Client: The surface this antibody Fv covers is a mostly helical face of a DUF4325 domain-containing protein from Betaproteobacteria, with both greasy and charged side chains.

The target sequence is: MTTVMLAERAVGGRLLGSRPSAHAIRDLIEATLQAGDQVVLDFAGTDVTQSFIDELVGVLVLERGEDVLQSLVFRNCSPDTQTILHFVVSDRLDQLSQSRPVH

The starting Fv is: VH: EVQLQQSGAELVKPGASVKLSCTASGFTFTDSKMHWVKQRPEQGLEWIGRIDLGDGNIKYDPKFQGKATITADTSSNTAYLQLSSLTSEDTAVYYCARIDYYFYWGQGTTLTVSS VL: DIVLTQSQKFMSTSVGDRVSVTCKASQNIYFLLAWYQQKPGQSPKALIYSTNVRASGVPDRFTGSGSGTDFTLTISNVQSEDLAEYFCQQEFSRPYTFGGGTKLEIK

Backbone model:
Amino acid sequence: MTTVMLAERAVGGRLLGSRPSAHAIRDLIEATLQAGDQVVLDFAGTDVTQSFIDELVGVLVLERGEDVLQSLVFRNCSPDTQTILHFVVSDRLDQLSQSRPVH
Amino acid sequence: EVQLQQSGAELVKPGASVKLSCTASGFTFTDSKMHWVKQRPEQGLEWIGRIDLGDGNIKYDPKFQGKATITADTSSNTAYLQLSSLTSEDTAVYYCARIDYYFYWGQGTTLTVSS
Amino acid sequence: DIVLTQSQKFMSTSVGDRVSVTCKASQNIYFLLAWYQQKPGQSPKALIYSTNVRASGVPDRFTGSGSGTDFTLTISNVQSEDLAEYFCQQEFSRPYTFGGGTKLEIK
């Protein structure tokens, strides 16, 4: 089980708002999942945007399907962060059931 | 402030059609989905379907396929629910709802189907 | 379709009590469960989403818990204005189904 402390990746403060920074973290997540480990995403001390969460988690749901949620642990989410996670995950699950996965 | 304003109560005869409306204000209409829900006292809440307001994609519960038609007009921030071939089973309160950032429901429209 | 079961249709309590409303899903829905309150003559109002996140303006006495298939809405220090019907909804898979509801009555 590998823990990613997201506050350590926030540039210039506590905001995680860019798709490029999310993509870099997602590459780490992908490598950890390939090794067969679970990933803990720790949001303590951060503020996130919908685009960041979509690139980080939404893309994982689209690419790996719903079962990826068994391998992810979301820790220390603010109410705003959990709200964004809810809608990104549910929206991408809705998209999967419509058609083939897309990126 | 977020608001979902629904059209007024309807009394209609069996076999007719009706079109209910839901007008949104106080948020960016095209970034969300609009859901429709039917409520009857003894049968509870039933999800009818939703329209993605960004791309117009529509999904229905199979039970309402052919009964319900969901549309939207983004220029007026209005979603519509049309019900066809009405029967007494269609007598209910109908809600439009958002279940994204704001989790907001309209006030409901009472439809009575009576001969 | 995912069935949400609220095993108690009616619950009776007194002001100041603690009550728990349960919701059981027919399959894993992860954290994608919401709780709604509907007072007589009103539209539903969101209380809890994502299992345990309070909606804006909802008092701290409302808490949500659970995961997977078993979920609970807990109302601590029940107030007279909590007289309502409470229902759960899942947002994991279409159709986005609702529980049958639990009517809370105050003695």

How should I read the comparisons?

Consultant: Every structure and outcome here comes from computation, and no affinity is measured. HC and LC mark the binder's heavy and light chains, each numbered sequentially; residues without those labels belong to the target. Each variant is compared with the template, meaning the best design so far.

Client: What happens with valine in place of LC Leu32, in CDR-L1?

Consultant: Predicted affinity falls sharply. The leucine rests against target His86, and with valine the complex cannot be modelled reliably. Valine is shorter and branches nearer the backbone, so it may fail to fill the same space.

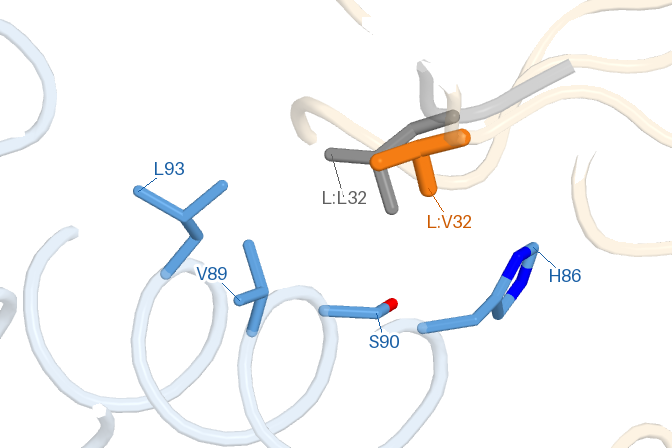
Valine in place of LC Leu32 near target His86, Val89, Ser90 and Leu93, with the old side chain gray, the new one orange and the target's residues blue. Only one of the repeated predictions is pictured each time, with dashes for its possible hydrogen bonds; the text goes by what most predictions agree on, which may be fewer bonds.

Client: And serine in place of LC Leu32?

Consultant: Again predicted affinity falls a long way, and the binder's placement is uncertain. Both replacements shorten the side chain, one greasy and one polar, which suggests that leucine's reach toward His86 matters. The starting design remains the template.

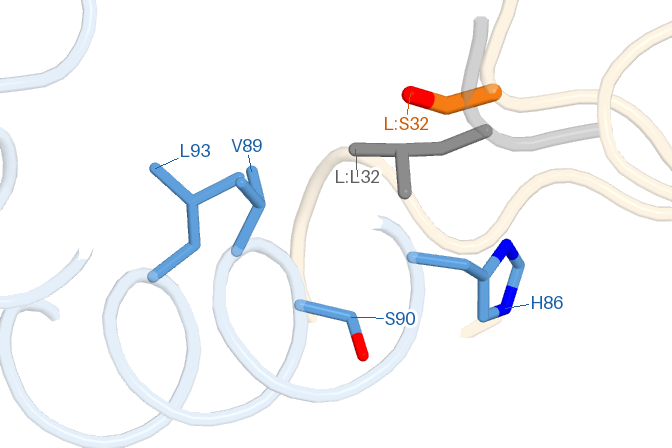
Serine in place of LC Leu32, laid onto the earlier design's pose, with target His86, Val89, Ser90 and Leu93.

Client: What about leucine in place of LC Glu91, in CDR-L3?

Consultant: Predicted affinity rises. The glutamate hydrogen-bonds to His86, whereas leucine lies against that residue and gains a backbone hydrogen bond to Ser90. HC Phe103 loses its contact with His86 in this model. Burying a carboxylate means stripping away its water, and the original hydrogen bond may not repay that cost. This variant becomes the template.

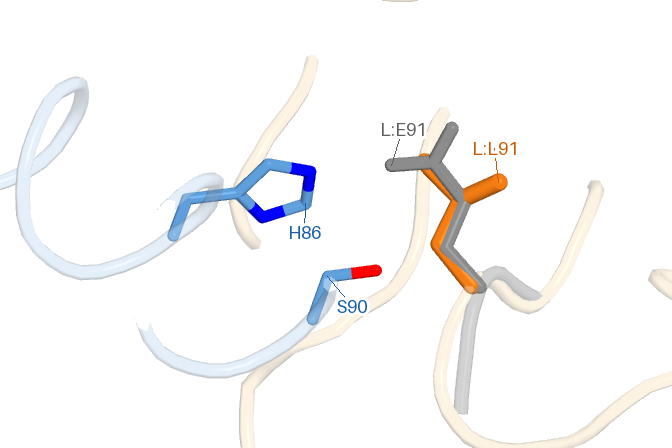
Leucine in place of LC Glu91, with target His86 and Ser90.

Client: In CDR-H3, how does tryptophan in place of HC Tyr101 fare?

Consultant: It brings a rise in predicted affinity. The tyrosine hydrogen-bonds to Gln50 and leans on Thr83 and Phe87. Tryptophan gives up the hydrogen bond but lies against all of these residues, so its broader ring probably covers the patch better. Elsewhere, LC Leu32 picks up Ser90 as LC Leu91 loses its backbone bond there. The template now carries both LC Leu91 and HC Trp101.

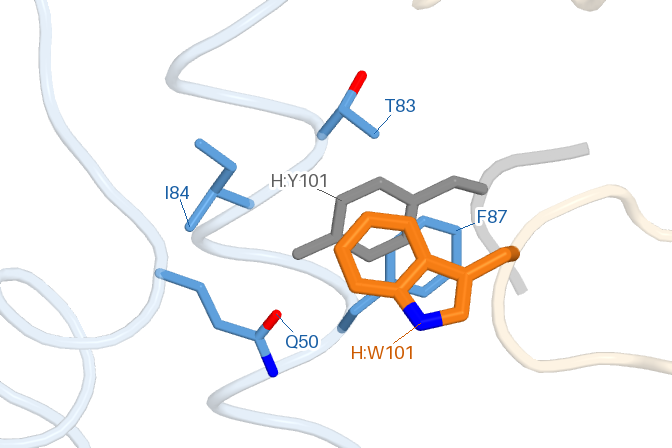
Tryptophan in place of HC Tyr101, with target Gln50, Thr83, Ile84 and Phe87.

Client: Suppose we have valine in place of LC Phe31.

Consultant: Then predicted affinity falls steeply. This CDR-L1 ring nestles among Phe74, Leu85, His86 and Val89, a largely hydrophobic cluster. With valine, no trustworthy arrangement of the complex emerges. My inference is that the ring is an anchor, and that a small greasy side chain cannot span its site.

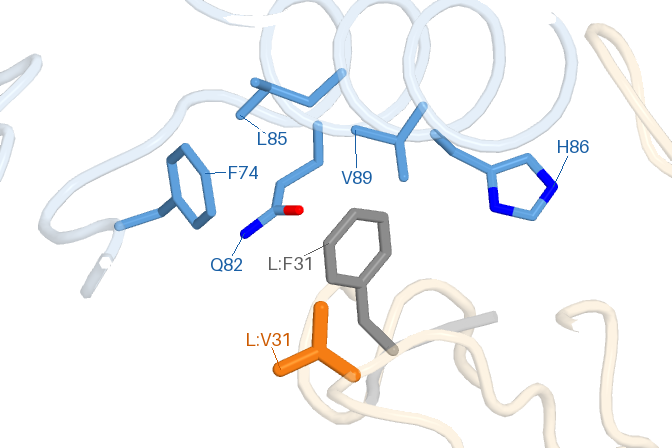
Valine in place of LC Phe31, with target Phe74, Gln82, Leu85, His86 and Val89.

Client: What does tyrosine in place of HC Phe103 do?

Consultant: Predicted affinity falls. In the current template, this CDR-H3 phenylalanine touches His86 and Phe87. Tyrosine trades that packing for a hydrogen bond to His86. LC Leu91 regains its backbone bond to Ser90, but the framework residue LC Tyr49 loses contact with His86. The added hydroxyl seems to disturb a close nonpolar fit, so phenylalanine stays.

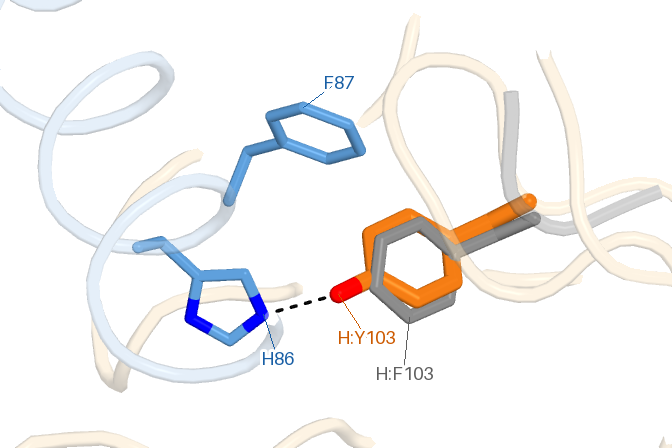
Tyrosine in place of HC Phe103, with target His86 and Phe87.

Client: How about valine in place of HC Lys33, in CDR-H1?

Consultant: The fall in predicted affinity is large. Lysine forms a salt bridge with Asp91, and the valine variant has no dependable docked structure. Valine has neither the length nor the positive charge to pair with that aspartate, which is the likely reason.

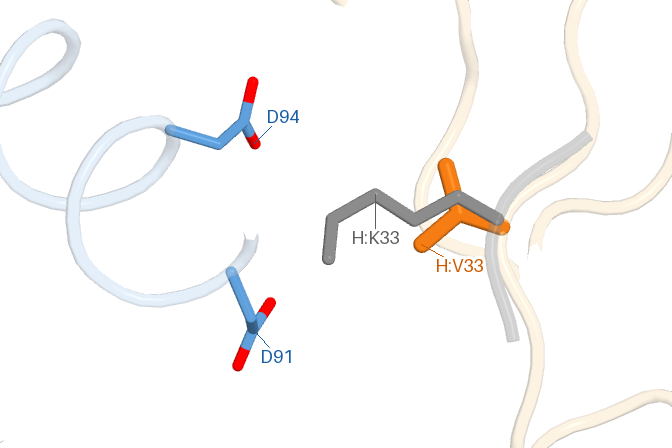
Valine in place of HC Lys33, laid onto the earlier design's pose, with target Asp91 and Asp94.

Client: And leucine in place of LC Arg94, in CDR-L3?

Consultant: Here predicted affinity falls. Arginine makes a salt bridge with Asp94 and hydrogen-bonds to its backbone, while leucine only grazes Asp94 and Ser97. LC Leu32 also loses Ser90. New contacts do appear: HC Asn57 meets Gln98, HC Lys59 bonds to the backbone of Ser97, and LC Ser50 makes a backbone hydrogen bond with Gln82. They apparently cannot make up for the missing charge pair.

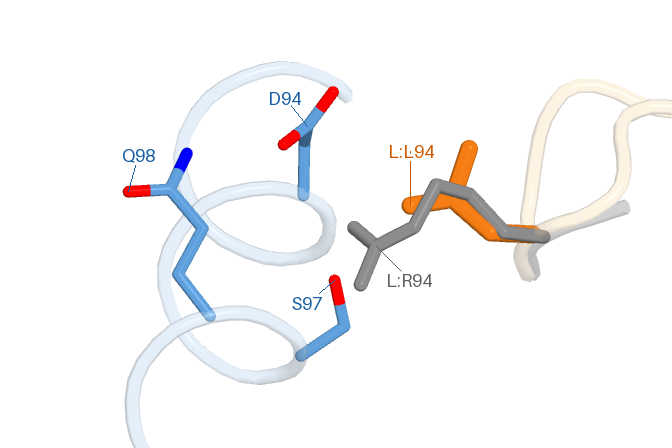
Leucine in place of LC Arg94, with target Asp94, Ser97 and Gln98.

Client: What comes of tryptophan in place of LC Tyr30, in CDR-L1?

Consultant: A fall in predicted affinity. Tyrosine sits against Leu69 and Gln70 and hydrogen-bonds to the latter. Tryptophan keeps the packing without the bond, while nearby LC Phe31 loses Phe74 and LC Leu32 loses Ser90. The bulkier ring may nudge the loop out of its preferred seat. The template is unchanged.

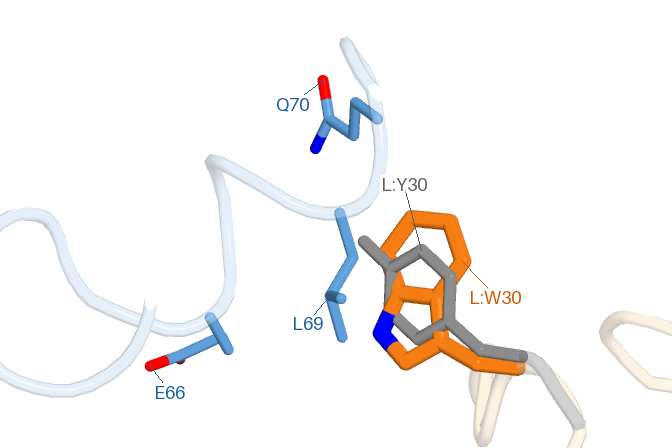
Tryptophan in place of LC Tyr30, with target Glu66, Leu69 and Gln70.

Client: What about threonine in place of HC Lys59, in CDR-H2?

Consultant: With that replacement, predicted affinity falls. Neither the template's lysine nor the threonine touches the target consistently. Elsewhere, LC Ser50 and LC Leu91 gain backbone hydrogen bonds with His86 and Ser90 respectively, while LC Leu32 loses Ser90 and LC Tyr49 loses His86. These contacts offer no clear explanation.

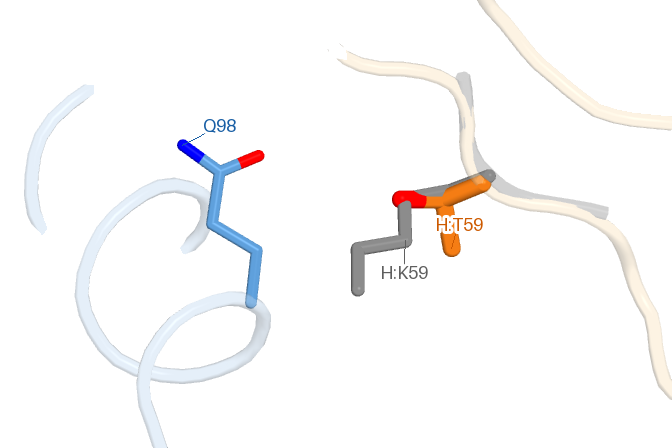
Threonine in place of HC Lys59, with target Gln98.

Client: And isoleucine in place of HC Trp101?

Consultant: Predicted affinity falls heavily. Isoleucine still meets Thr83 and Phe87 but no longer reaches Gln50. LC Phe31 loses Phe74 and LC Leu32 loses Ser90, although LC Leu91 recovers its backbone bond. Taken with the tyrosine comparison, this suggests that the site rewards a broad aromatic surface, and that hydrophobicity alone is insufficient.

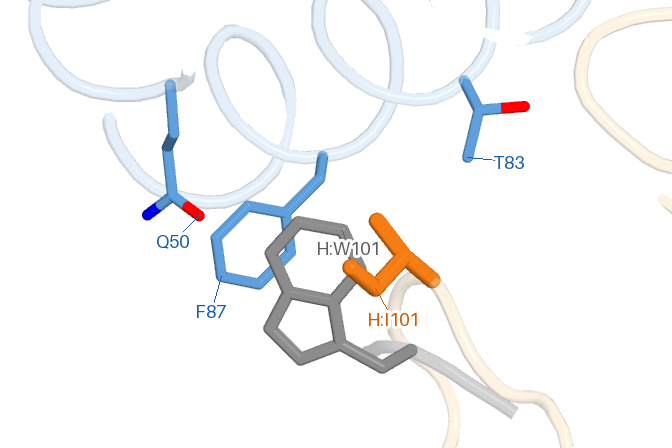
Isoleucine in place of HC Trp101, with target Gln50, Thr83 and Phe87.

Client: How does phenylalanine in place of LC Tyr30 compare?

Consultant: Predicted affinity rises. The ring stays against Leu69 and Gln70, and the hydrogen bond to Gln70 goes with the hydroxyl. Both tryptophan and phenylalanine lack that bond, so its loss cannot explain their opposite outcomes. A compact, nonpolar ring seems to fit best, and here the neighbouring residues keep their contacts. LC Phe30 joins the template.

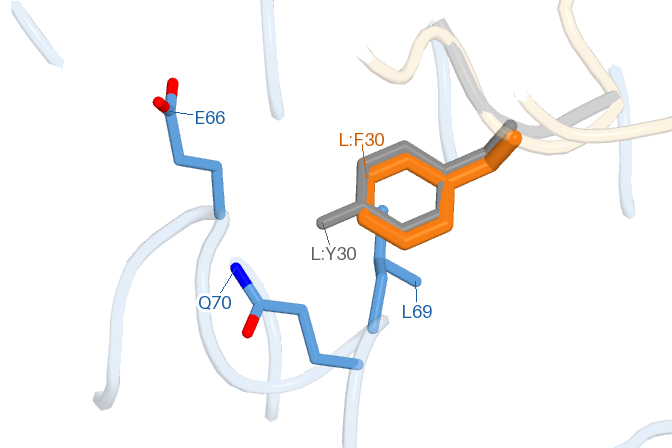
Phenylalanine in place of LC Tyr30, with target Glu66, Leu69 and Gln70.

Client: What follows from aspartate in place of LC Tyr96, in CDR-L3?

Consultant: Predicted affinity falls. Tyrosine donates a hydrogen bond to Asp94, whereas aspartate makes no lasting contact with the target. LC Arg94 also loses its bond to the backbone of Asp94. A short acidic side chain probably cannot bridge the gap, and its charge may repel the target's aspartate or divert the arginine.

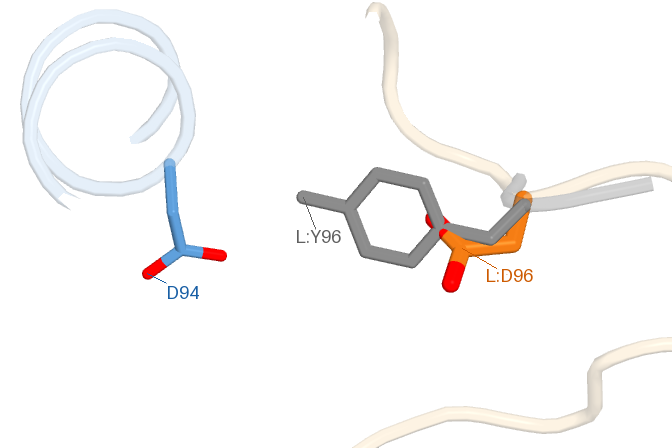
Aspartate in place of LC Tyr96, with target Asp94.

Client: And lysine in place of HC Phe103?

Consultant: That gives a large fall in predicted affinity. The ring's contacts with His86 and Phe87 vanish, lysine finds no stable partner on the target, and LC Tyr49 loses His86. HC Asn57 and HC Lys59 gain contacts with Gln98, and LC Leu91 bonds to Ser90, evidently without compensating. As with tyrosine, a polar group seems poorly suited here, and lysine sacrifices the ring as well.

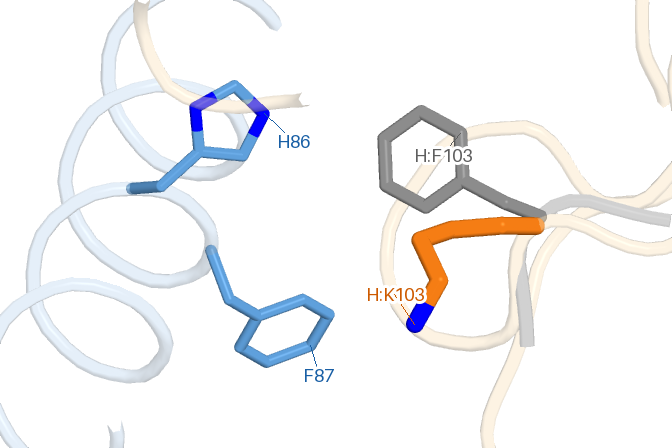
Lysine in place of HC Phe103, with target His86 and Phe87.

Client: What about tyrosine in place of HC Arg50, in CDR-H2?

Consultant: Predicted affinity falls markedly. Arginine's salt bridge to Asp94 gives way to a hydrogen bond and packing with the same residue. HC Lys59 gains Gln98 and LC Leu91 gains His86 and Ser90, while LC Tyr49 loses His86. The likely lesson is that Asp94 needs a positive partner here, and a neutral hydrogen bond is a poor substitute. Arginine stays.

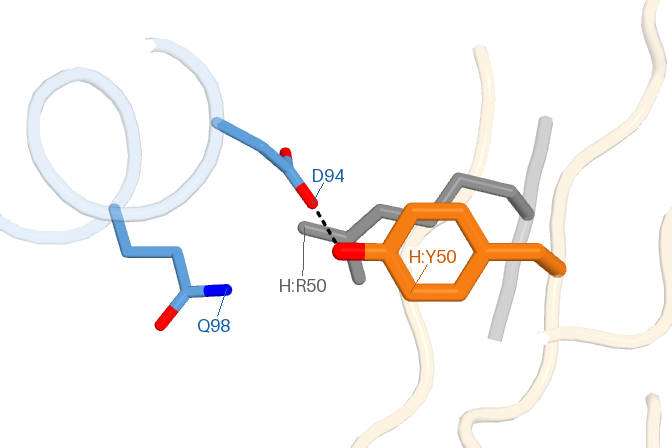
Tyrosine in place of HC Arg50, with target Asp94 and Gln98.

Client: Which design comes out best overall?

Consultant: The template carrying LC Leu91, HC Trp101 and LC Phe30. Its predicted affinity is far above that of the starting design, and its interface is modelled with confidence.

Its sequence is: VH: EVQLQQSGAELVKPGASVKLSCTASGFTFTDSKMHWVKQRPEQGLEWIGRIDLGDGNIKYDPKFQGKATITADTSSNTAYLQLSSLTSEDTAVYYCARIDWYFYWGQGTTLTVSS VL: DIVLTQSQKFMSTSVGDRVSVTCKASQNIFFLLAWYQQKPGQSPKALIYSTNVRASGVPDRFTGSGSGTDFTLTISNVQSEDLAEYFCQQLFSRPYTFGGGTKLEIK

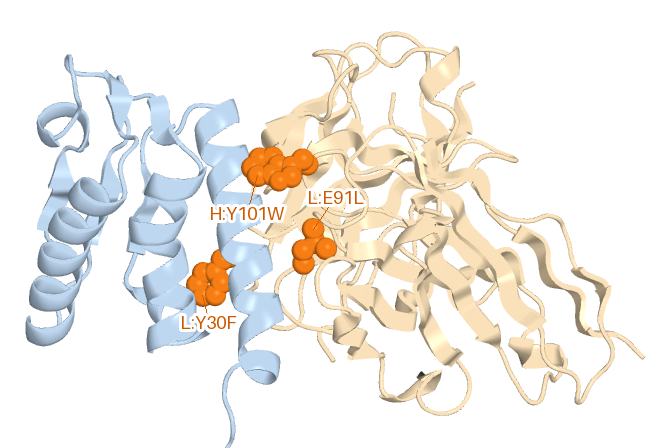
The whole final complex, with the target pale blue, the binder pale orange and the side chains that differ from the start as orange spheres.

Client: So what does this target want from a binder?

Consultant: The predictions favor close nonpolar packing around His86 and Phe87, with charge pairing further along the helix. That means phenylalanine at LC 31 for the Phe74, Leu85 and Val89 cluster, leucine at LC 32 against His86, and phenylalanine at HC 103 against His86 and Phe87. HC 101 does best with tryptophan spread over Gln50, Thr83, Ile84 and Phe87, and LC 30 with phenylalanine beside Leu69 and Gln70. Leucine is preferred to glutamate at LC 91, though it has no direct target contact in the final model, so its benefit may be indirect.

For the acidic patch, the predictions favor HC Lys33 facing Asp91, and HC Arg50 and LC Arg94 facing Asp94, supported by the hydroxyl of LC Tyr96. They also favor keeping HC Lys59, for unclear reasons. They argue against shrinking the hydrophobic anchors, enlarging the ring at LC 30, adding polar groups at HC 103, removing the positive charges or putting an acid beside Asp94. An extra hydrogen bond is not predicted to help when it costs good packing or a salt bridge.